Editing a minibinder against a bacterial HD domain-containing protein

The target, a bacterial HD domain-containing protein or one domain of it: MLKDVPFGKPIAEIIRQHHERMDGSGYPRGLKGDDILPEARVLAVADVIEAMASHRPYRAALGLEQALTEIEKGTGTIYDKSVVEAMVRLIRQKEYALPDGTFKA

The starting binder, a minibinder of 84 residues: DEDEDEDEDEDERDAREFRRLFFYARLVVELLKEVLDKNGFSPPERERSKRTILRILRELFSRYGGNPYYREALRYFRDKLFPQ

The predicted pose of the binder on its target:
């Protein structure tokens, strides 16, 4: 979603970091933990969820649960714990709509 | 003298991609709000982060400026980030 978007420098840095992972296994710099901007940690989780949910566009509920399972496996190591906890609450407790089906405000 | 294939359903493809972007943007906005609220960011830091994300979303949505929901989507996310 974010590839090749021309942003100003502060935003460009956030976009540049959104493939970094909390344990330093990401790219382009291998940043770890608090060296990753908060916005980038959010984008990292959202990007994974959207990508995995899109893999099964007409079975979105199934794809979303698979995405949550993957995110939960990486909690605190690959993904920021507080971001993962917020994602789980959003998906499982607030009836969040998926892009292939019904939109709900 | 190039014609596009008529069976592509460009309007339906654009609508689908817009809905995917809207879903992505909702994830980002709701996650950001939780992270900012729970990690001790100062009010100016929270405002800067919210404005930055809104600028990112505005740029992403600009690819769909002809979509009938374009302005509504951006207003929705602005209102979510800056209620009242």
């Amino acid at each position: 979603m974010l590839k090749d978007v021309p942003f100003g420098k502060p935003i460009a840095e956030i976009i540049r970091q959104h493939h970094e992972r909390m344990d330093g296994s990401g790219y382009p710099r291998g940043l770890k933990g608090d060296d990753i901007l908060p916005e980038a940690r959010v984008l990292a989780v959202a990007d994974v969820i959207e990508a995995m949910a899109s893999h099964r566009p007409y079975r979105a509920a199934l794809g979303l649960e698979q995405a949550l399972t993957e995110i939960e496996k990486g909690t605190g190591t690959i993904y920021d714990k507080s971001v993962v906890e917020a994602m789980v609450r959003l998906i499982r407790q607030k009836e969040y709509a998926l892009p292939d089906g019904t939109f709900k405000a | 003298d190039e014609d596009e294939d008529e069976d592509e359903d460009e309007d339906e493809r654009d609508a689908r991609e817009f809905r995917r972007l809207f879903f992505y943007a909702r994830l980002v906005v709701e996650l950001l709000k939780e992270v900012l609220d729970k990690n001790g960011f100062s009010p100016p830091e929270r405002e800067r982060s919210k404005r930055t994300i809104l600028r990112i979303l505005r740029e992403l949505f600009s690819r769909y400026g002809g979509n009938p929901y374009y302005r509504e989507a951006l207003r929705y996310f602005r209102d979510k980030l800056f209620p009242q």

The site on the target runs from Pro38 to Ser54 and from Ser82 to Leu90, mostly in helices, and is flanked by Ile11, Ile14 and loops near both ends of the chain. The binder meets it mainly with its first and second helices. Every structure and outcome here is computed, and none is measured. Edits are always to the binder, and each variant is built on and compared with the running best, initially the starting design.

1. With Arg26Trp + Arg55Phe, is the binder predicted to hold the target more firmly? No, far less firmly. Arg26 on the first helix lies against target Tyr96, and Arg55 on the second against target Ile11. Aromatic rings might seem to suit both neighbours, but the variant has no reliable pose, so contacts cannot explain the loss.

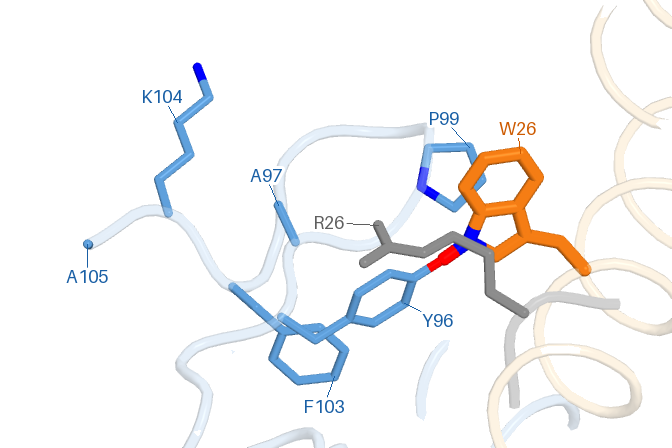
Arg26Trp near target Tyr96, Ala97 and Pro99, with the old side chain gray, the new one orange and target residues blue. Dashes in these pictures mark polar contacts in a single prediction; a bond that most other predictions lack is treated as absent in the text.

2. What does Arg26Gln + Pro44Ala do to predicted target engagement? Probably little. Gln26 leaves target Tyr96 for Pro99, while position 44 makes no lasting contact either way. The pose shifts: binder Arg19 gains target Gly101 and Thr102, but binder Arg20 loses its hydrogen bond to target Ser54, among other exchanges. Gains and losses seem to cancel, and neither edit is kept.

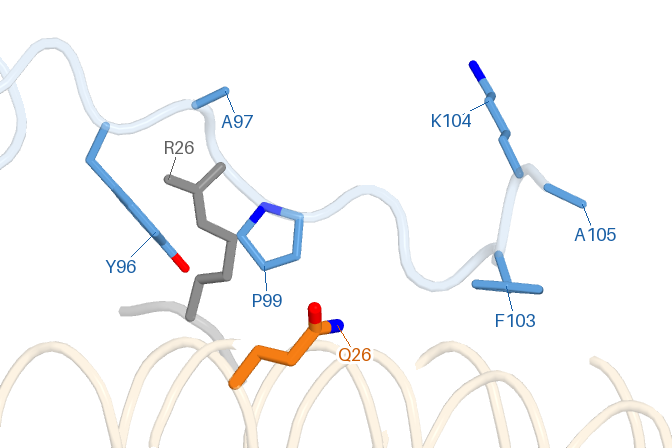
Arg26Gln near target Tyr96, Ala97 and Pro99.

3. Is Leu27Pro + Arg55Val harmful or helpful in the model? Very harmful, apparently. Leu27 rests on target Ala46, Ile49 and Met87, and Arg55 on target Ile11, but the variant cannot be placed with confidence. Proline lacks the backbone NH for helical hydrogen bonding and may disrupt the first helix, though Val55 could contribute.

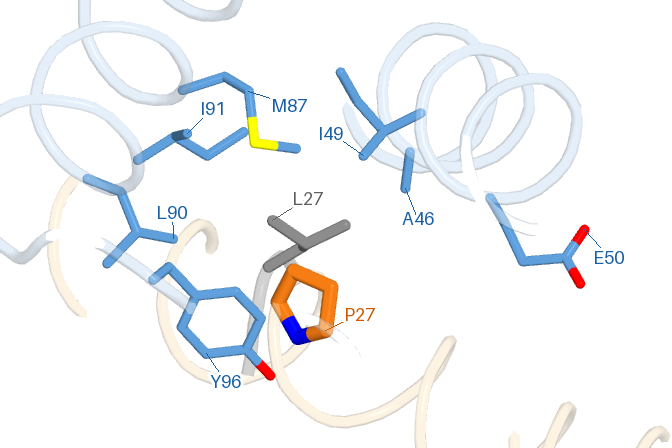
Leu27Pro near target Ala46, Ile49 and Met87.

4. Would Val28Ile + Leu60Arg give a firmer predicted hold? No, a much weaker one. Ile28 extends valine's contact with target Leu43 to Val42 and Ala46. Arg60 grazes target Asp47 and Glu50, where leucine had no consistent partner. The pose moves and binder Phe23 loses target Glu50, so the added bulk or charge may be displacing the binder.

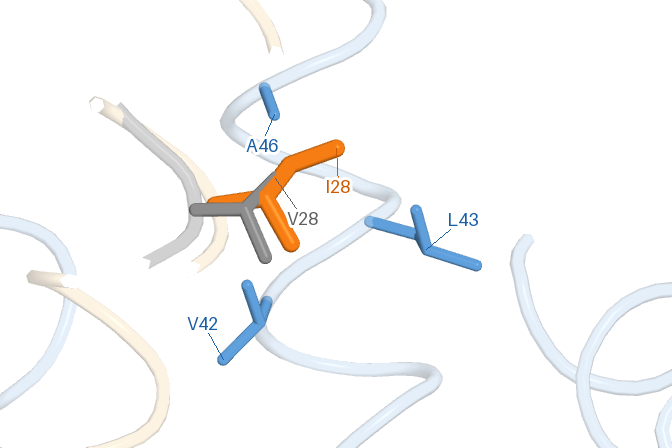
Val28Ile beside target Val42, Leu43 and Ala46.

5. Predict the consequence of Leu31Lys + Tyr76Phe for engagement. It is probably far weaker. Leu31, on the first helix, fills a nonpolar pocket of target Val42, Val45, Val83, Ala86 and Met87; Tyr76, on the third, is not steadily in contact. No dependable pose emerges. The cost of burying lysine's charge is the likelier cause.

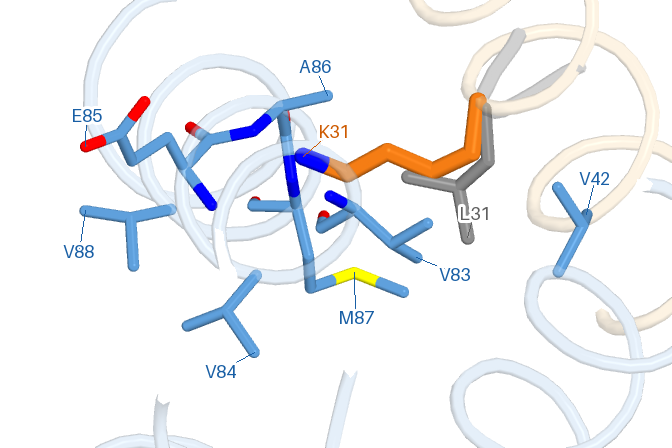
Leu31Lys, overlaid on the earlier design's pose, near target Val42, Val83, Ala86 and Met87.

6. Is Leu27Asn + Thr52Asn predicted to harm or help? It helps greatly. Asn27 gives up target Ala46 and Ile49, keeps Met87 and hydrogen-bonds to Tyr96. Asn52, on the second helix, keeps threonine's contacts with target Ile11 and Ile14 and adds a hydrogen bond to Glu39. Binder Phe23 also gains target Ala53, and binder Asn39 bonds to target Ser82. Both new amides find polar partners beside nonpolar surface, which plausibly explains the gain, though their shares cannot be separated. This becomes the running best.

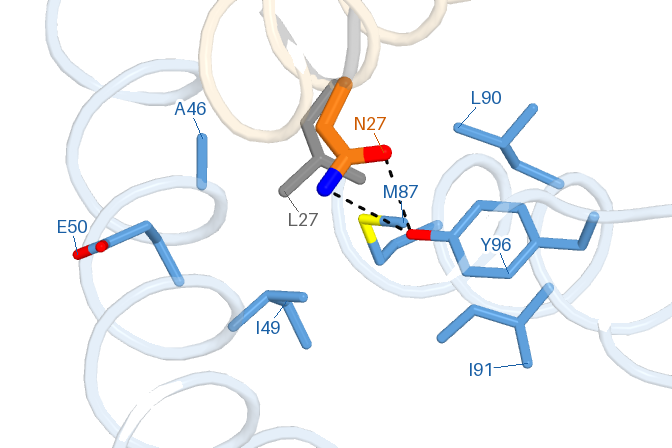
Leu27Asn near target Ala46, Ile49, Met87 and Tyr96.

7. Does Glu34Gly + Ala73Arg tighten the modelled grip? No, it loosens it greatly. Glu34, on the first helix, touches target Ala86 and forms a salt bridge with Arg89, while Ala73, on the third, has no regular partner. The variant's placement is uncertain. Glycine cannot make that bridge and favors helices poorly, but Arg73 may also matter.

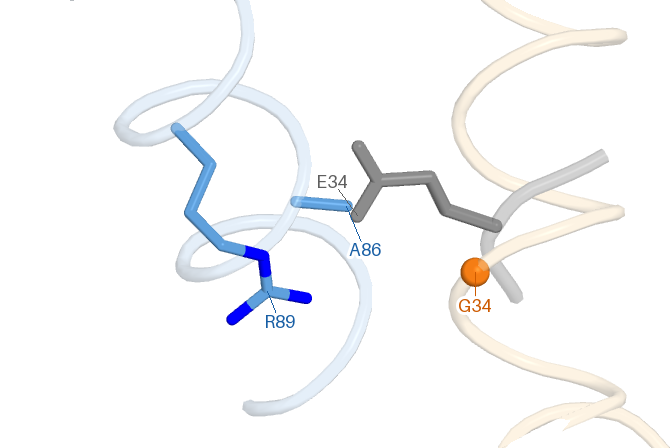
Glu34Gly, overlaid on the earlier design's pose, near target Ala86 and Arg89.

8. What engagement is expected with Lys38Glu + Asn52Asp? Probably weaker engagement. Glu38 turns a like-charge encounter with target Arg89 into a salt bridge. Asp52 stays on target Ile11 and Ile14, but replaces the hydrogen bond to Glu39 with a meeting of negative charges. That repulsion may outweigh the new bridge.

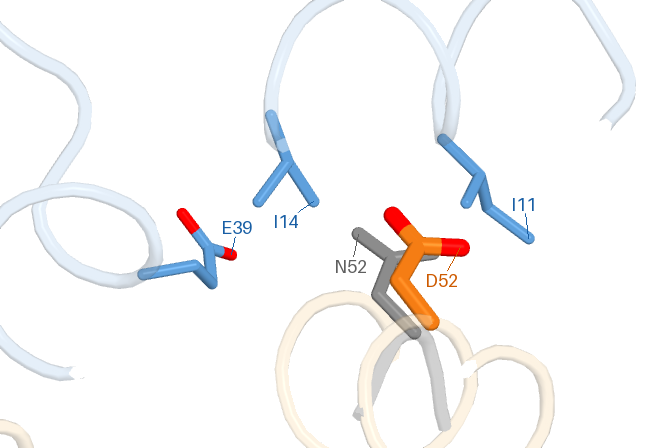
Asn52Asp beside target Ile11, Ile14 and Glu39.

9. Is Leu31Gly + Ala73Arg harmful or helpful to predicted binding? Strongly harmful, it seems. No trustworthy pose is found. Glycine would leave Leu31's pocket around target Val42 and Met87 empty. Yet Arg73 also appears in variant 7, so it remains a suspect despite alanine's lack of steady contacts there.

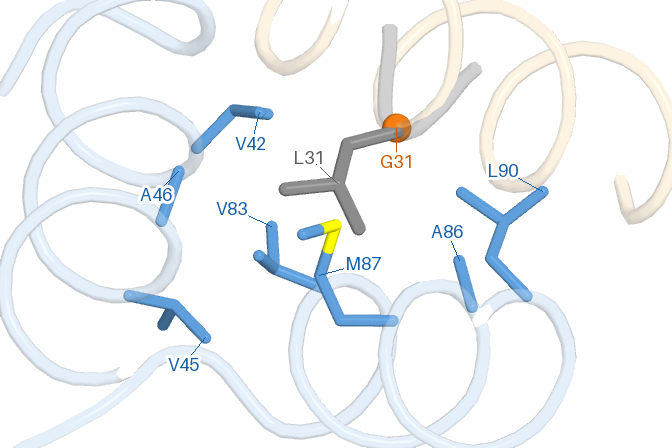
Leu31Gly near target Val42, Val45, Val83, Ala86 and Met87.

10. With Glu34Phe + Asn52Thr, should the binder hold on more firmly? No, far less firmly, the model suggests. It settles on no convincing pose. Phenylalanine cannot make the salt bridge to target Arg89, and the earlier threonine did not hydrogen-bond to target Glu39, so both helices may lose a polar anchor.

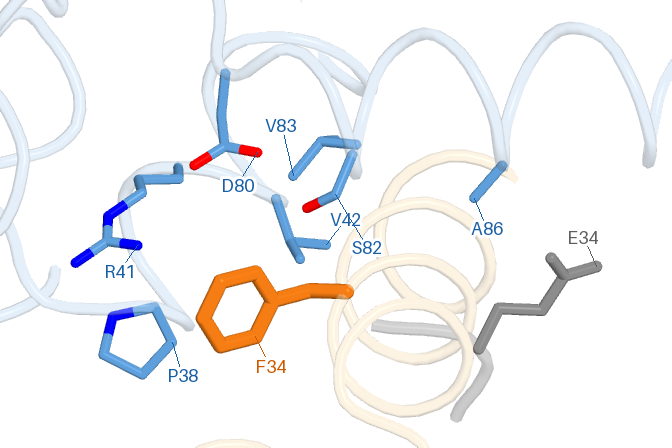
Glu34Phe, overlaid on the earlier design's pose, near target Val83 and Ala86.

11. Predict how Leu31Arg + Glu34Met affects engagement. It probably weakens sharply. Arginine would bring charge into the nonpolar pocket by target Val45 and Met87, while methionine removes the charge that pairs with target Arg89. Either could be costly, and without a credible pose they cannot be told apart.

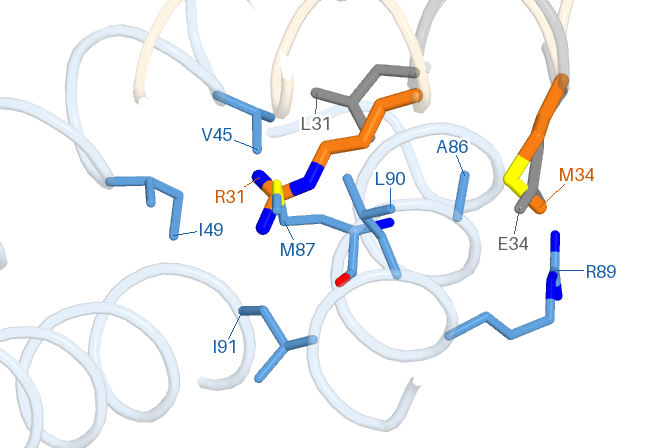
Leu31Arg + Glu34Met, overlaid on the earlier design's pose, near target Val45, Met87 and Arg89.

12. Does Phe23Arg + Tyr24Arg harm or help the computed binding? It harms it badly. On the first helix, Phe23 lies among target Ile49, Glu50, Ala53 and the loop from Tyr96 to Pro99. Tyr24 touches target Met1, Ala46 and Glu50 and hydrogen-bonds to Asp47. The variant has no well-defined pose, suggesting that nearby acids cannot compensate arginines for the lost ring packing.

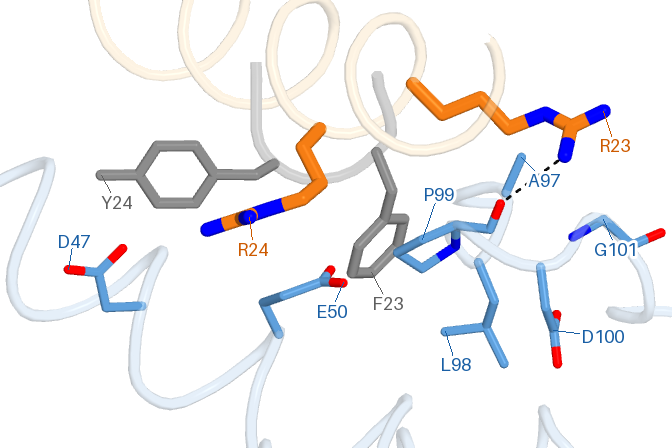
Phe23Arg + Tyr24Arg near target Asp47, Glu50 and Pro99.

13. Would Arg19Ala + Leu31Trp strengthen the predicted hold? No, it is far weaker. Ala19 drops arginine's faint contact with target Pro99 and Asp100. Trp31 keeps leucine's partners and adds target Ala46, Ile49 and Ile91, but binder Phe23 loses target Ile49, Glu50 and Ala53. The large ring may crowd the pocket and lever the first helix away.

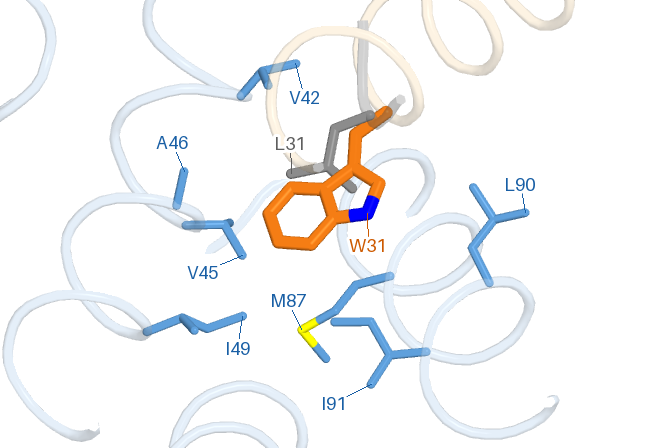
Leu31Trp among target Val42, Ala46, Ile49, Met87 and Ile91.

14. What follows from Arg19Lys + Glu59Lys for predicted engagement? Probably no real change. Lys19 loses the light touch on the target's Pro99 loop. Lys59, on the second helix, retains target Phe7 and adds Pro6, while binder Arg20 leaves target Ser54. Position 59 has no salt bridge either way, perhaps explaining why charge reversal is tolerated. Neither edit is kept.

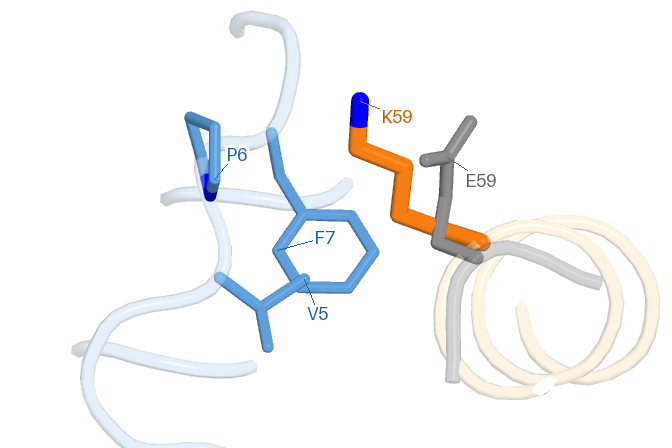
Glu59Lys beside target Val5, Pro6 and Phe7.

15. Is Arg26Lys + Leu31Asn expected to be harmful or helpful? Very harmful. Lys26 loses the hydrogen bond that arginine makes to the backbone of target Ala97 in the running best, and only brushes target Glu95. Asn31 bonds to the backbone of target Met87 but loses Val45, and binder Phe23 loses target Glu50, Ala53 and Leu98. A hydrogen bond is probably poor payment for nonpolar filling here, though Lys26 may share the blame.

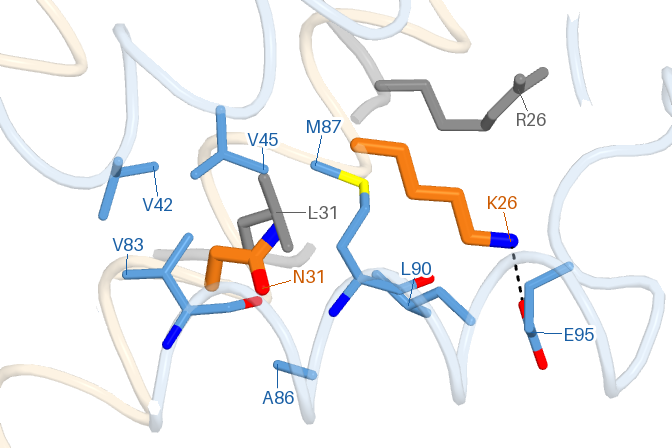
Arg26Lys + Leu31Asn near target Val45, Met87 and Glu95.

16. With Tyr24Trp + Val35Leu, is the modelled hold firmer? Yes, firmer. Trp24 preserves tyrosine's contacts, including the hydrogen bond to target Asp47, and adds Leu2 and Leu43. Leu35, further along the first helix, reaches target Pro38 and Val42 as well as Val83. Binder Leu32 also gains target Glu39. Both larger side chains appear to cover spare nonpolar surface, though neither can be credited alone. This becomes the running best.

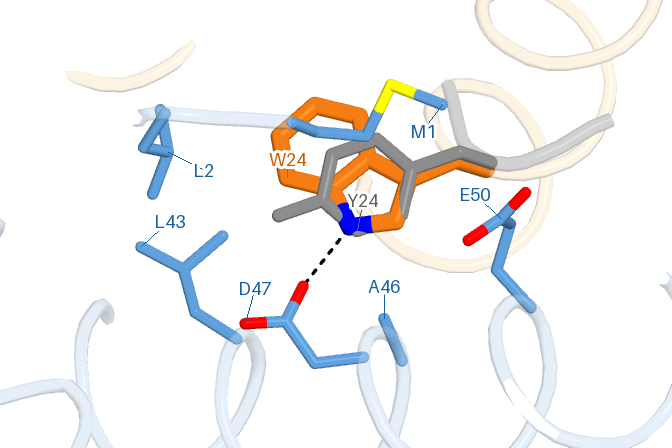
Tyr24Trp among target Met1, Leu2, Leu43, Ala46, Asp47 and Glu50.

17. Predict the effect of Leu35Pro + Ile53Val on engagement. It is probably much weaker. Leu35 covers target Pro38, Val42 and Val83, and Ile53 on the second helix leans on target Glu39. The variant cannot be positioned reliably. Proline may distort the first helix and forfeit that packing, and the shorter valine could add to the loss.

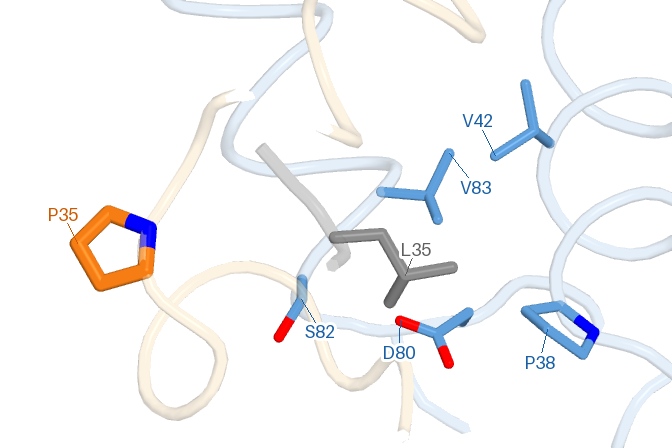
Leu35Pro, overlaid on the earlier design's pose, near target Pro38, Val42 and Val83.

18. Is Leu31Ile + Ile56Met harmful or helpful in the prediction? Neither, apparently. Ile31 meets the same pocket residues as leucine, consistent with its similar size and nonpolar character. Met56, on the second helix, keeps target Phe7 and Ile11 and adds Leu43. Binder Leu60 gains target Phe7, but binder Leu35 loses target Val42 and binder Asn52 loses target Ile11. The exchange looks even, and the running best stays.

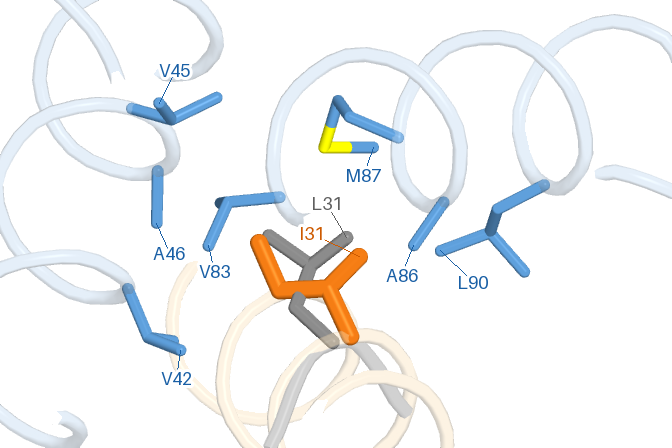
Leu31Ile among target Val42, Val45, Val83, Ala86 and Met87.

The overall best is variant 16, carrying Tyr24Trp + Leu27Asn + Val35Leu + Thr52Asn. It has a confidently modelled interface and is predicted to bind far better than the starting design.

Its sequence: DEDEDEDEDEDERDAREFRRLFFWARNVVELLKELLDKNGFSPPERERSKRNILRILRELFSRYGGNPYYREALRYFRDKLFPQ

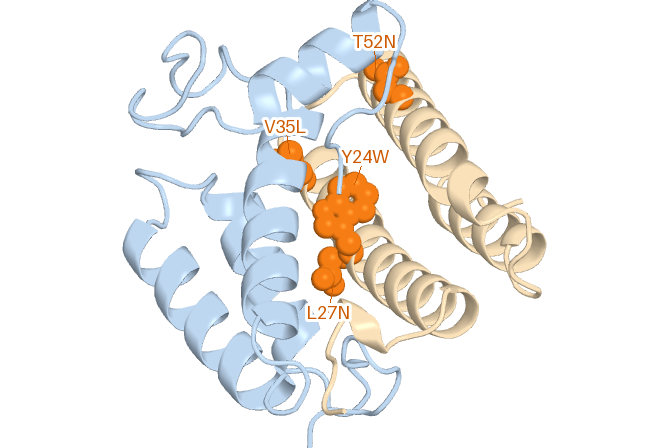
The final complex, with the target pale blue, the binder pale orange and side chains that differ from the start as orange spheres.

What does this target want from a binder? The predictions favor a first helix with well-fitted nonpolar side chains, though paired edits make each position's role an inference. Binder position 31 suits leucine or isoleucine in the pocket around target Val42, Val45 and Met87. Phe23 covers target Ile49 and the Tyr96 loop, Trp24 spans nonpolar surface while bonding to target Asp47, and Leu35 reaches target Pro38, Val42 and Val83.

Around this core, the predictions favor matched polar partners: binder Asn27 with target Tyr96, binder Glu34 with target Arg89, and, on the second helix, binder Asn52 with target Glu39. Binder positions 19, 26, 44, 56 and 59 tolerate at least some change.

They disfavor charged, polar, tiny or oversized residues at 31, arginines replacing the rings at 23 and 24, an acid at 52, loss of the acid at 34, and proline within the first helix. Added contacts tend to accompany poorer predicted binding when Phe23 loses part of its seat on the target.